User: The target is a bacterial YlxR domain-containing protein.

Target sequence: MEPVRTCVGCRTRAPRSSLLRIVARDGALVIDEKAVLPGRGAWVHDTDRCVSTALQRRAFGRALRVATPLDTAALDARTTRESLQRNG

Starting nanobody sequence: QVQLVESGGGLVQAGGSLRLSCAASGYTSSIYATGWFRQAPGKEREGVAAMILSSDIELYADSVKGRFTISRDKGKNTVYLQMDSLKPEDTATYYCAAILKNSPTYDFSHWGQGTQVTVSS

Advisor: All structures and binding outcomes here are computed predictions, with no measurements behind them.

User: The first trial is Asp107Gly, in the binder's CDR3. What happens?

Advisor: Asp107 starts with a salt bridge to target Arg86. Predicted affinity is about the same after the change, so the starting design stays. Gly107 only grazes target Ser83. Binder Phe108 gains contact with target Gly88, while binder Tyr106 loses its backbone hydrogen bond to Ser83. The salt bridge seems to contribute little overall.

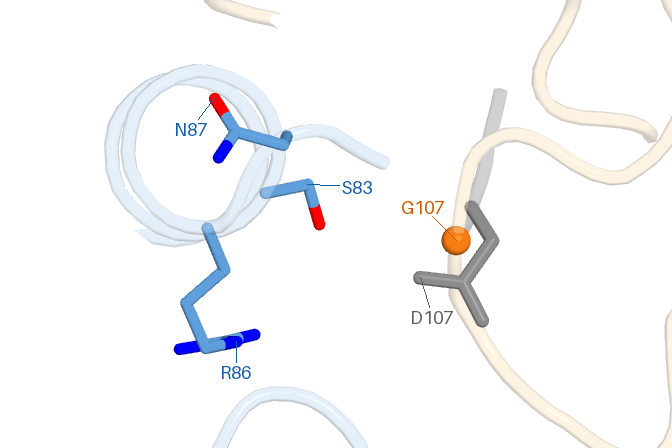
Asp107Gly is shown with the old side chain in gray, the new residue in orange, and target Ser83, Arg86 and Asn87 in blue. Only one of the repeated predictions is pictured each time, with dashes for its possible hydrogen bonds; the text goes by what most predictions agree on, which may be fewer bonds.

User: What about reversing the charge with Asp107Lys?

Advisor: This puts a positive residue where aspartate pairs with target Arg86. It also ranks about level with the start and is not kept. Lys107 just brushes target Ser83. With both glycine and lysine tolerated, charge here appears to matter little.

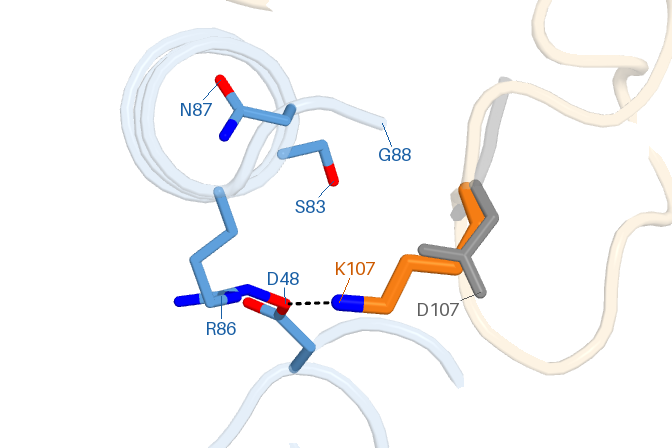
Asp107Lys is shown with target Asp48, Ser83, Arg86, Asn87 and Gly88.

User: How does Ile99Tyr, also in CDR3, fare?

Advisor: Ile99 lightly touches target Thr80 and Ser83. The change is predicted to weaken binding. Tyr99 only skims target Thr79 and Thr80. Despite new hydrogen bonds elsewhere in CDR3, binder Ile52, Ile57 and Tyr106 lose packing against target Asp76, Ala73 and Thr79, respectively. The larger ring may shift how the binder sits on the helix.

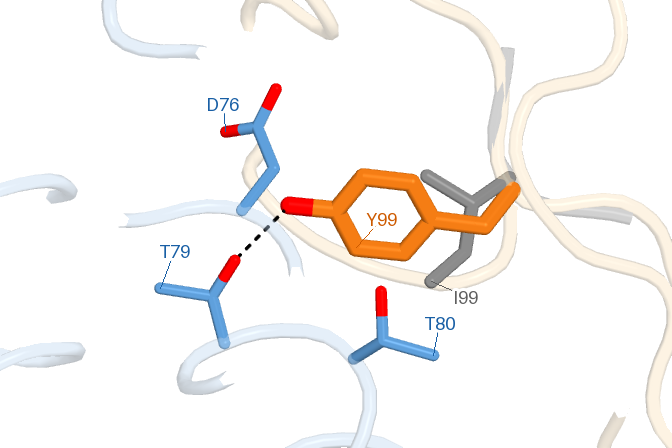
Ile99Tyr is shown with target Asp76, Thr79 and Thr80, with the old binder laid onto the new pose.

User: And Ile52Gln, in CDR2?

Advisor: Ile52 rests against target Asp76 and Thr80, a helical turn apart. Predicted affinity decreases with glutamine, which keeps the Asp76 contact but gives up Thr80. Binder Ser55 gains a hydrogen bond to Asp76, while binder Tyr32 loses its own. A flexible, polar side chain probably fits this patch less well than a branched, nonpolar one.

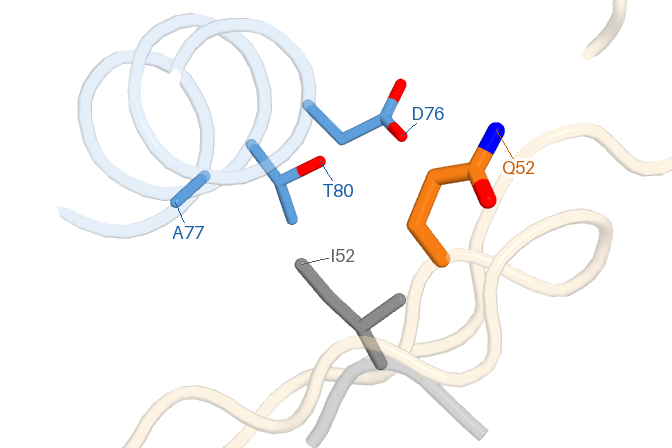
Ile52Gln is shown beside target Asp76, Ala77 and Thr80.

User: What does Tyr32Phe do in CDR1?

Advisor: Tyr32 lies against target Asp76 and hydrogen bonds to it. Removing its hydroxyl is predicted to strengthen binding, making this the best design so far. Phe32 keeps the packing without the hydrogen bond, and binder Ile52 now reaches target Ala77, although binder Asp107 comes near the similarly charged target Asp48. The hydroxyl's bond may not have repaid the cost of shedding water.

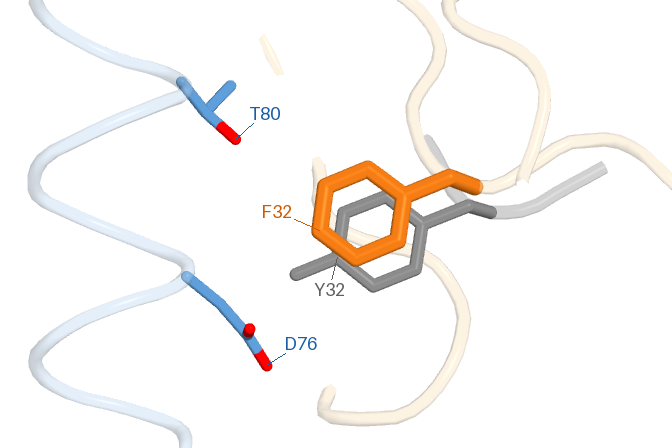
Tyr32Phe is shown with target Asp76 and Thr80.

User: With Phe32 carried forward, what comes of Ile52Tyr?

Advisor: Ile52 now contacts target Asp76, Ala77 and Thr80. The variant ranks far worse. Its pose is too uncertain to assign contacts, but a plausible explanation is that the ring needs more room than the helix leaves.

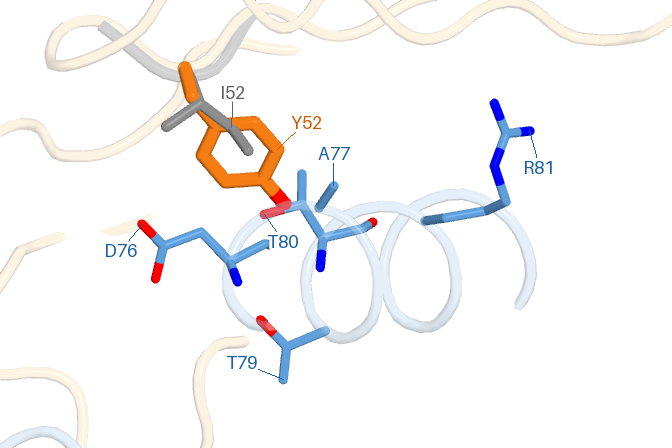
Ile52Tyr is laid onto the earlier design's pose, with target Asp76, Ala77, Thr79, Thr80 and Arg81.

User: How does Ile52Gln behave alongside Phe32?

Advisor: It replaces the same isoleucine against target Asp76, Ala77 and Thr80, and is again predicted to weaken binding. Gln52 touches Asp76 and Ala77 and hydrogen bonds to Thr80 and the Ala77 backbone. Binder Tyr106 also gains a hydrogen bond to Asp76. These bonds apparently fail to compensate for putting an amide in place of a nonpolar side chain.

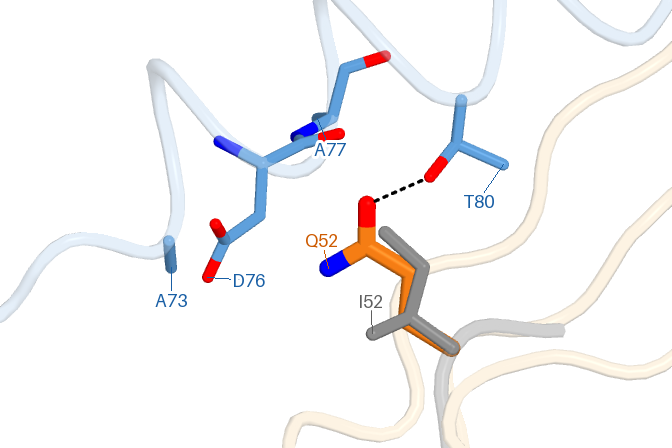
Ile52Gln is shown with target Ala73, Asp76, Ala77 and Thr80.

User: What about Ile52Trp?

Advisor: Here the largest aromatic side chain takes the place of isoleucine against target Asp76, Ala77 and Thr80. This is predicted to destabilize the complex severely, and no reliable pose emerges. As with tyrosine, crowding is the likely cause. Ile52 stays.

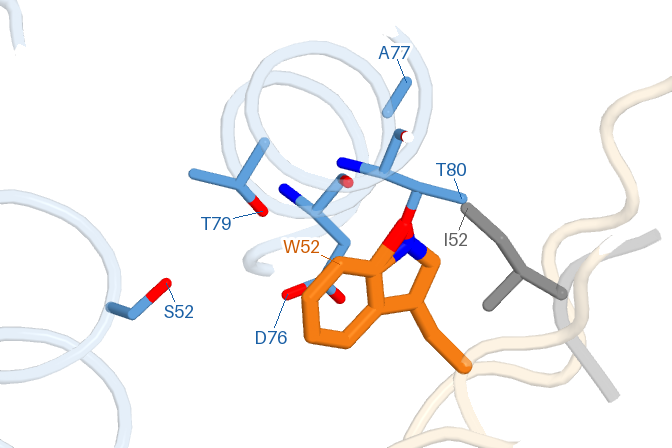
Ile52Trp is shown with target Ser52, Asp76, Ala77, Thr79 and Thr80.

User: What is the effect of Leu59Ile in CDR2?

Advisor: Leu59 sits against target Thr80 and Arg81. Predicted affinity hardly moves, so leucine is retained. Ile59 preserves those contacts and adds target Ala77, suggesting that either nonpolar shape covers this surface adequately.

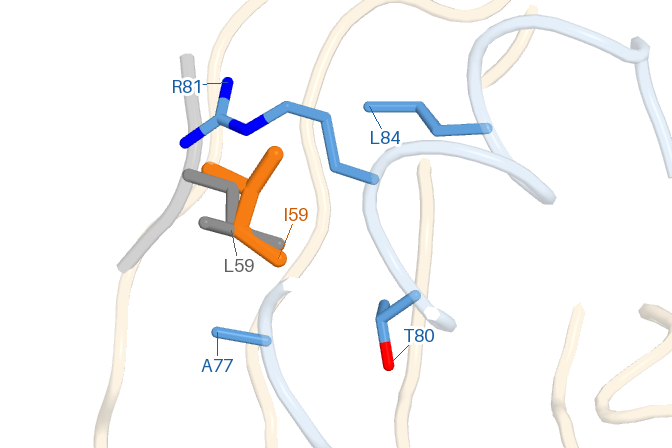
Leu59Ile is shown with target Ala77, Thr80, Arg81 and Leu84.

User: Back in CDR3, what happens with Tyr106Arg?

Advisor: Tyr106 leans on target Ser52, and its backbone hydrogen bonds to target Ser83. Predicted affinity increases, and this becomes the best design so far. Arg106 keeps that backbone bond and adds another to target Asp48. It also forms a salt bridge with target Asp76, hydrogen bonds to target Thr79, and packs against Asp48 and Thr79. Binder Thr105 gains contact with target Arg49, while binder Ile52 loses target Ala77. Arginine's length and broad, charged tip probably suit this acidic site spanning two helices.

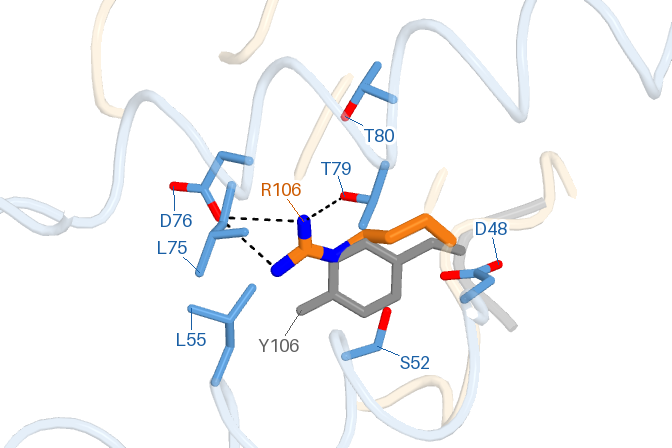
Tyr106Arg is shown among target residues including Asp48, Ser52, Asp76 and Thr79.

User: With Arg106 in place, how does Phe32Lys do?

Advisor: The Phe32 ring rests on target Asp76. Lysine is predicted to weaken binding greatly, even though it keeps that contact and forms a salt bridge there. Binder Arg106 gains contact with target Ser52 but loses its hydrogen bonds to target Asp48 and Thr79. Another positive charge at Asp76 may disturb the arginine's arrangement, and this position seems to prefer a nonpolar ring to a polar partner.

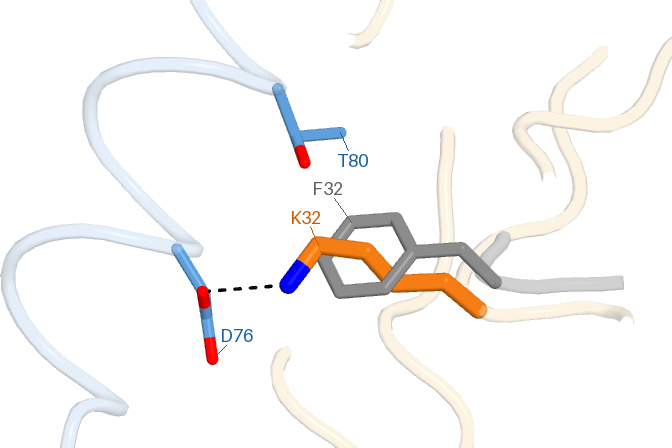
Phe32Lys is shown beside target Asp76 and Thr80.

User: And its CDR1 neighbor, with Ala33Glu?

Advisor: Ala33 makes only glancing contact with target Thr80. Predicted affinity decreases sharply, and the binder cannot be placed with confidence. There are no contacts to explain it, though a longer, charged side chain may simply not fit so close to the helix.

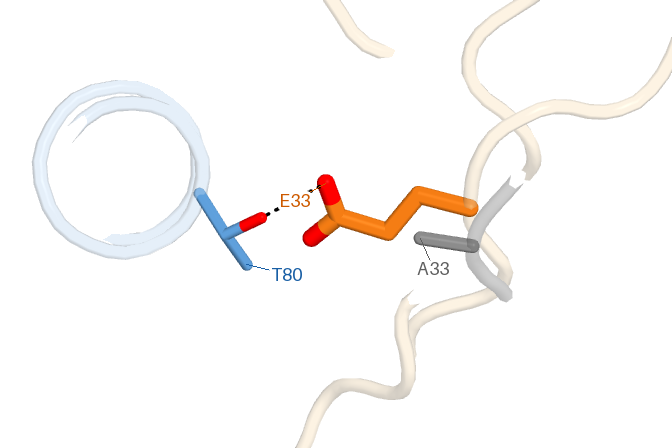
Ala33Glu is shown with target Thr80.

User: What does Phe108Asp do in CDR3?

Advisor: Phe108 covers target Ser83 and Leu84. The change ranks far worse. Asp108 finds no consistent contact with the target, binder Thr105 loses target Arg49, and binder Arg106 loses its hydrogen bonds to target Asp48 and Thr79. A carboxylate is probably a poor neighbor for the nonpolar Leu84, and the disturbance seems to spread along the loop.

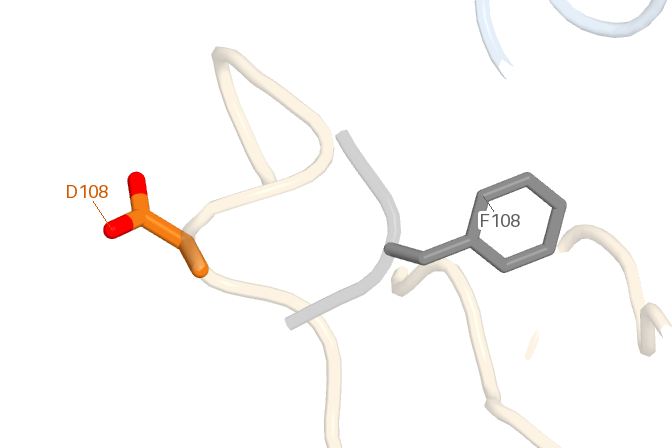
Phe108Asp is shown with the old binder laid onto the new pose.

User: How about Ile57Tyr in CDR2?

Advisor: Ile57 touches target Ala73. Tyrosine is predicted to destabilize the complex. It lies against target Ala77 instead, and binder Arg106 loses its backbone hydrogen bond to target Asp48. The added bulk may nudge the binder out of its preferred position.

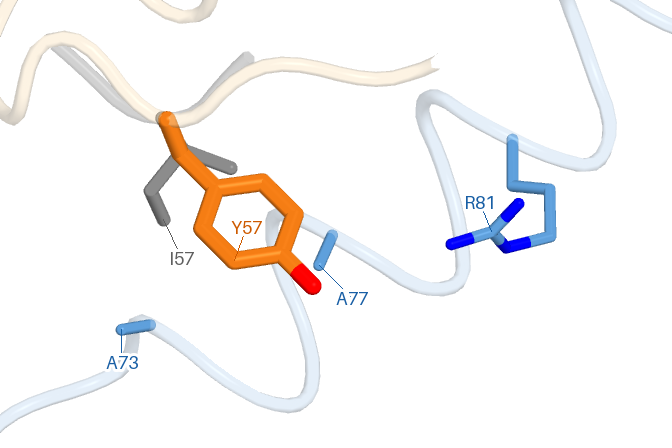
Ile57Tyr is shown with target Ala73, Ala77 and Arg81.

User: What happens with Arg106Lys?

Advisor: Arg106 engages target Asp48, Asp76, Thr79 and Ser83. Lysine preserves the charge, but predicted affinity decreases. Of those contacts, only the backbone hydrogen bond to Ser83 survives, and binder Ser103 also loses its backbone bond to target Gln56. Charge alone seems insufficient, likely because lysine is shorter and cannot spread hydrogen bonds as widely.

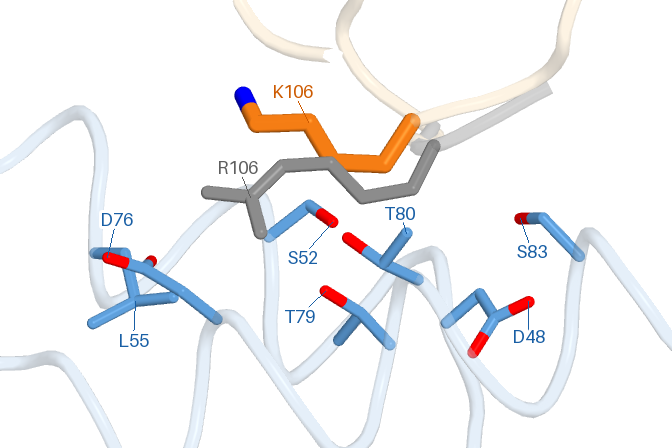
Arg106Lys is shown among target residues including Asp48, Asp76, Thr79 and Ser83.

User: And Arg106Gln?

Advisor: This puts a neutral amide in place of the arginine linking target Asp48, Asp76 and Thr79. It ranks worse, so Arg106 stays. Gln106 touches target Ser52 and keeps the backbone bond to target Ser83, much as tyrosine does, while binder Thr105 loses target Arg49. The site appears to reward reach, charge and hydrogen bonding together.

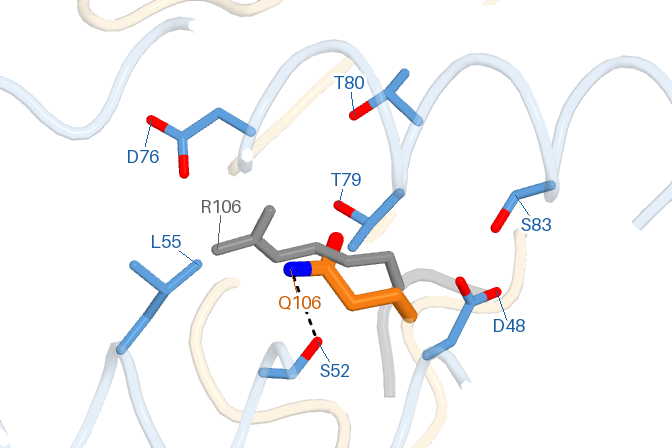
Arg106Gln is shown among target residues including Asp48, Ser52, Asp76 and Ser83.

User: What comes of Phe108Val?

Advisor: Valine replaces the ring lying on target Ser83 and Leu84. The change is predicted to stabilize the complex and gives the best design so far. Val108 packs against Gly88, in the target loop just past the helix, and their backbones hydrogen bond. Binder framework residue Gly47 gains a backbone-to-backbone bond with Leu84, and the backbone of binder Asn102 bonds to target Gln56. A smaller side chain that remains nonpolar, unlike aspartate, may let this end of the target settle closer.

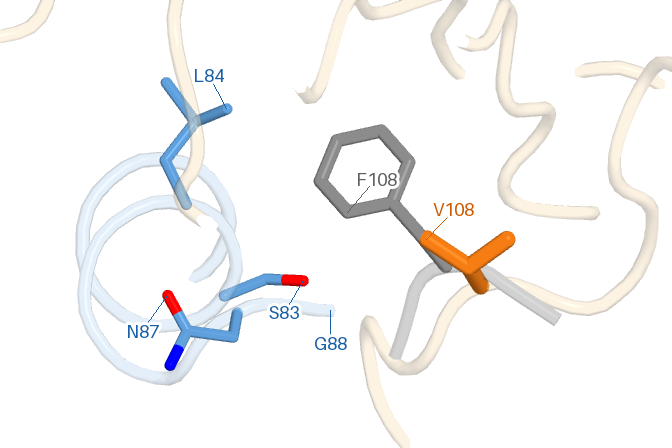
Phe108Val is shown with target Ser83, Leu84, Asn87 and Gly88.

User: With Val108 carried forward, what does Ser103Gly do in CDR3?

Advisor: Ser103 now only brushes target Gln56. The ranking is essentially unchanged, and serine stays. Gly103 makes similarly faint contact, so the serine side chain probably adds little.

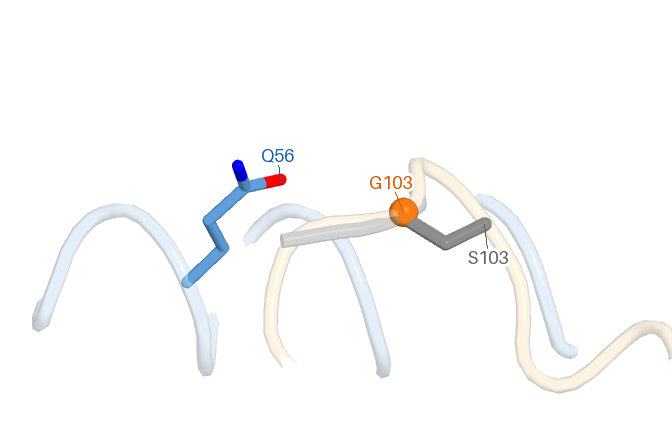
Ser103Gly is shown beside target Gln56.

User: How does Ile57Thr fare?

Advisor: Ile57 still rests on target Ala73. Predicted affinity holds about steady, and the change is not kept. Thr57 has no lasting target contact, which suggests that the Ala73 contact is dispensable and that tyrosine's drawback here is its bulk.

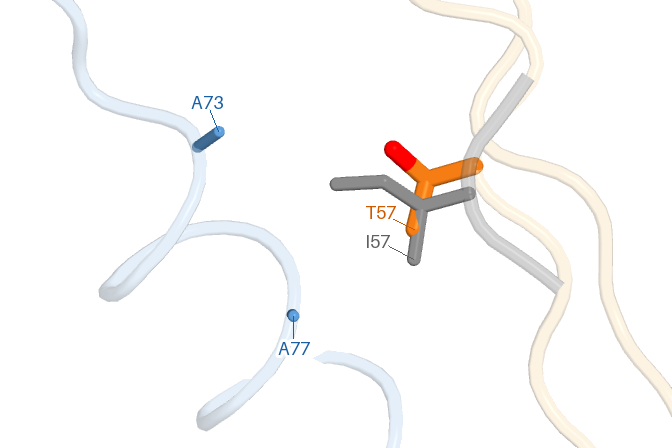
Ile57Thr is shown with target Ala73 and Ala77.

User: Which design is best overall?

Advisor: The Tyr32Phe/Tyr106Arg/Phe108Val design ranks far better than the start, and its interface is predicted with confidence.

Final sequence: QVQLVESGGGLVQAGGSLRLSCAASGYTSSIFATGWFRQAPGKEREGVAAMILSSDIELYADSVKGRFTISRDKGKNTVYLQMDSLKPEDTATYYCAAILKNSPTRDVSHWGQGTQVTVSS

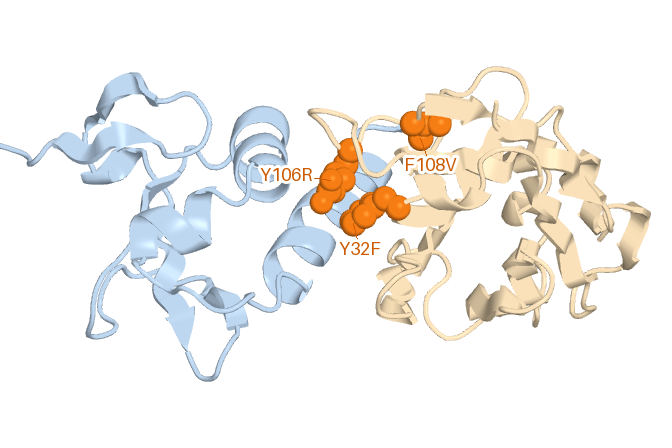
The whole final complex is shown with the target in pale blue, the binder in pale orange, and the side chains changed by Tyr32Phe/Tyr106Arg/Phe108Val as orange spheres.

User: What does this target want from a binder?

Advisor: The predictions favor closely fitting nonpolar side chains along the target helix from Asp76 to Leu84. On the binder, that means phenylalanine at 32, isoleucine at 52, and leucine or isoleucine at 59. Binder Phe37 and Ala50 also cover Leu84, though no trial tests them.

In CDR3, the predictions favor arginine at 106, linking target Asp48, Asp76 and Thr79, and a compact, nonpolar valine at 108, whose backbone pairs with target Gly88. Binder positions 103 and 107 tolerate the changes tried, and 57 accepts threonine.

They disfavor large aromatic rings at binder positions 52, 57 and 99, glutamine at 52, lysine at 32, acidic residues at 33 and 108, and lysine or glutamine in place of Arg106. An added hydrogen bond or salt bridge does not by itself raise predicted affinity; it seems to help only when the side chain fits and the neighboring contacts hold.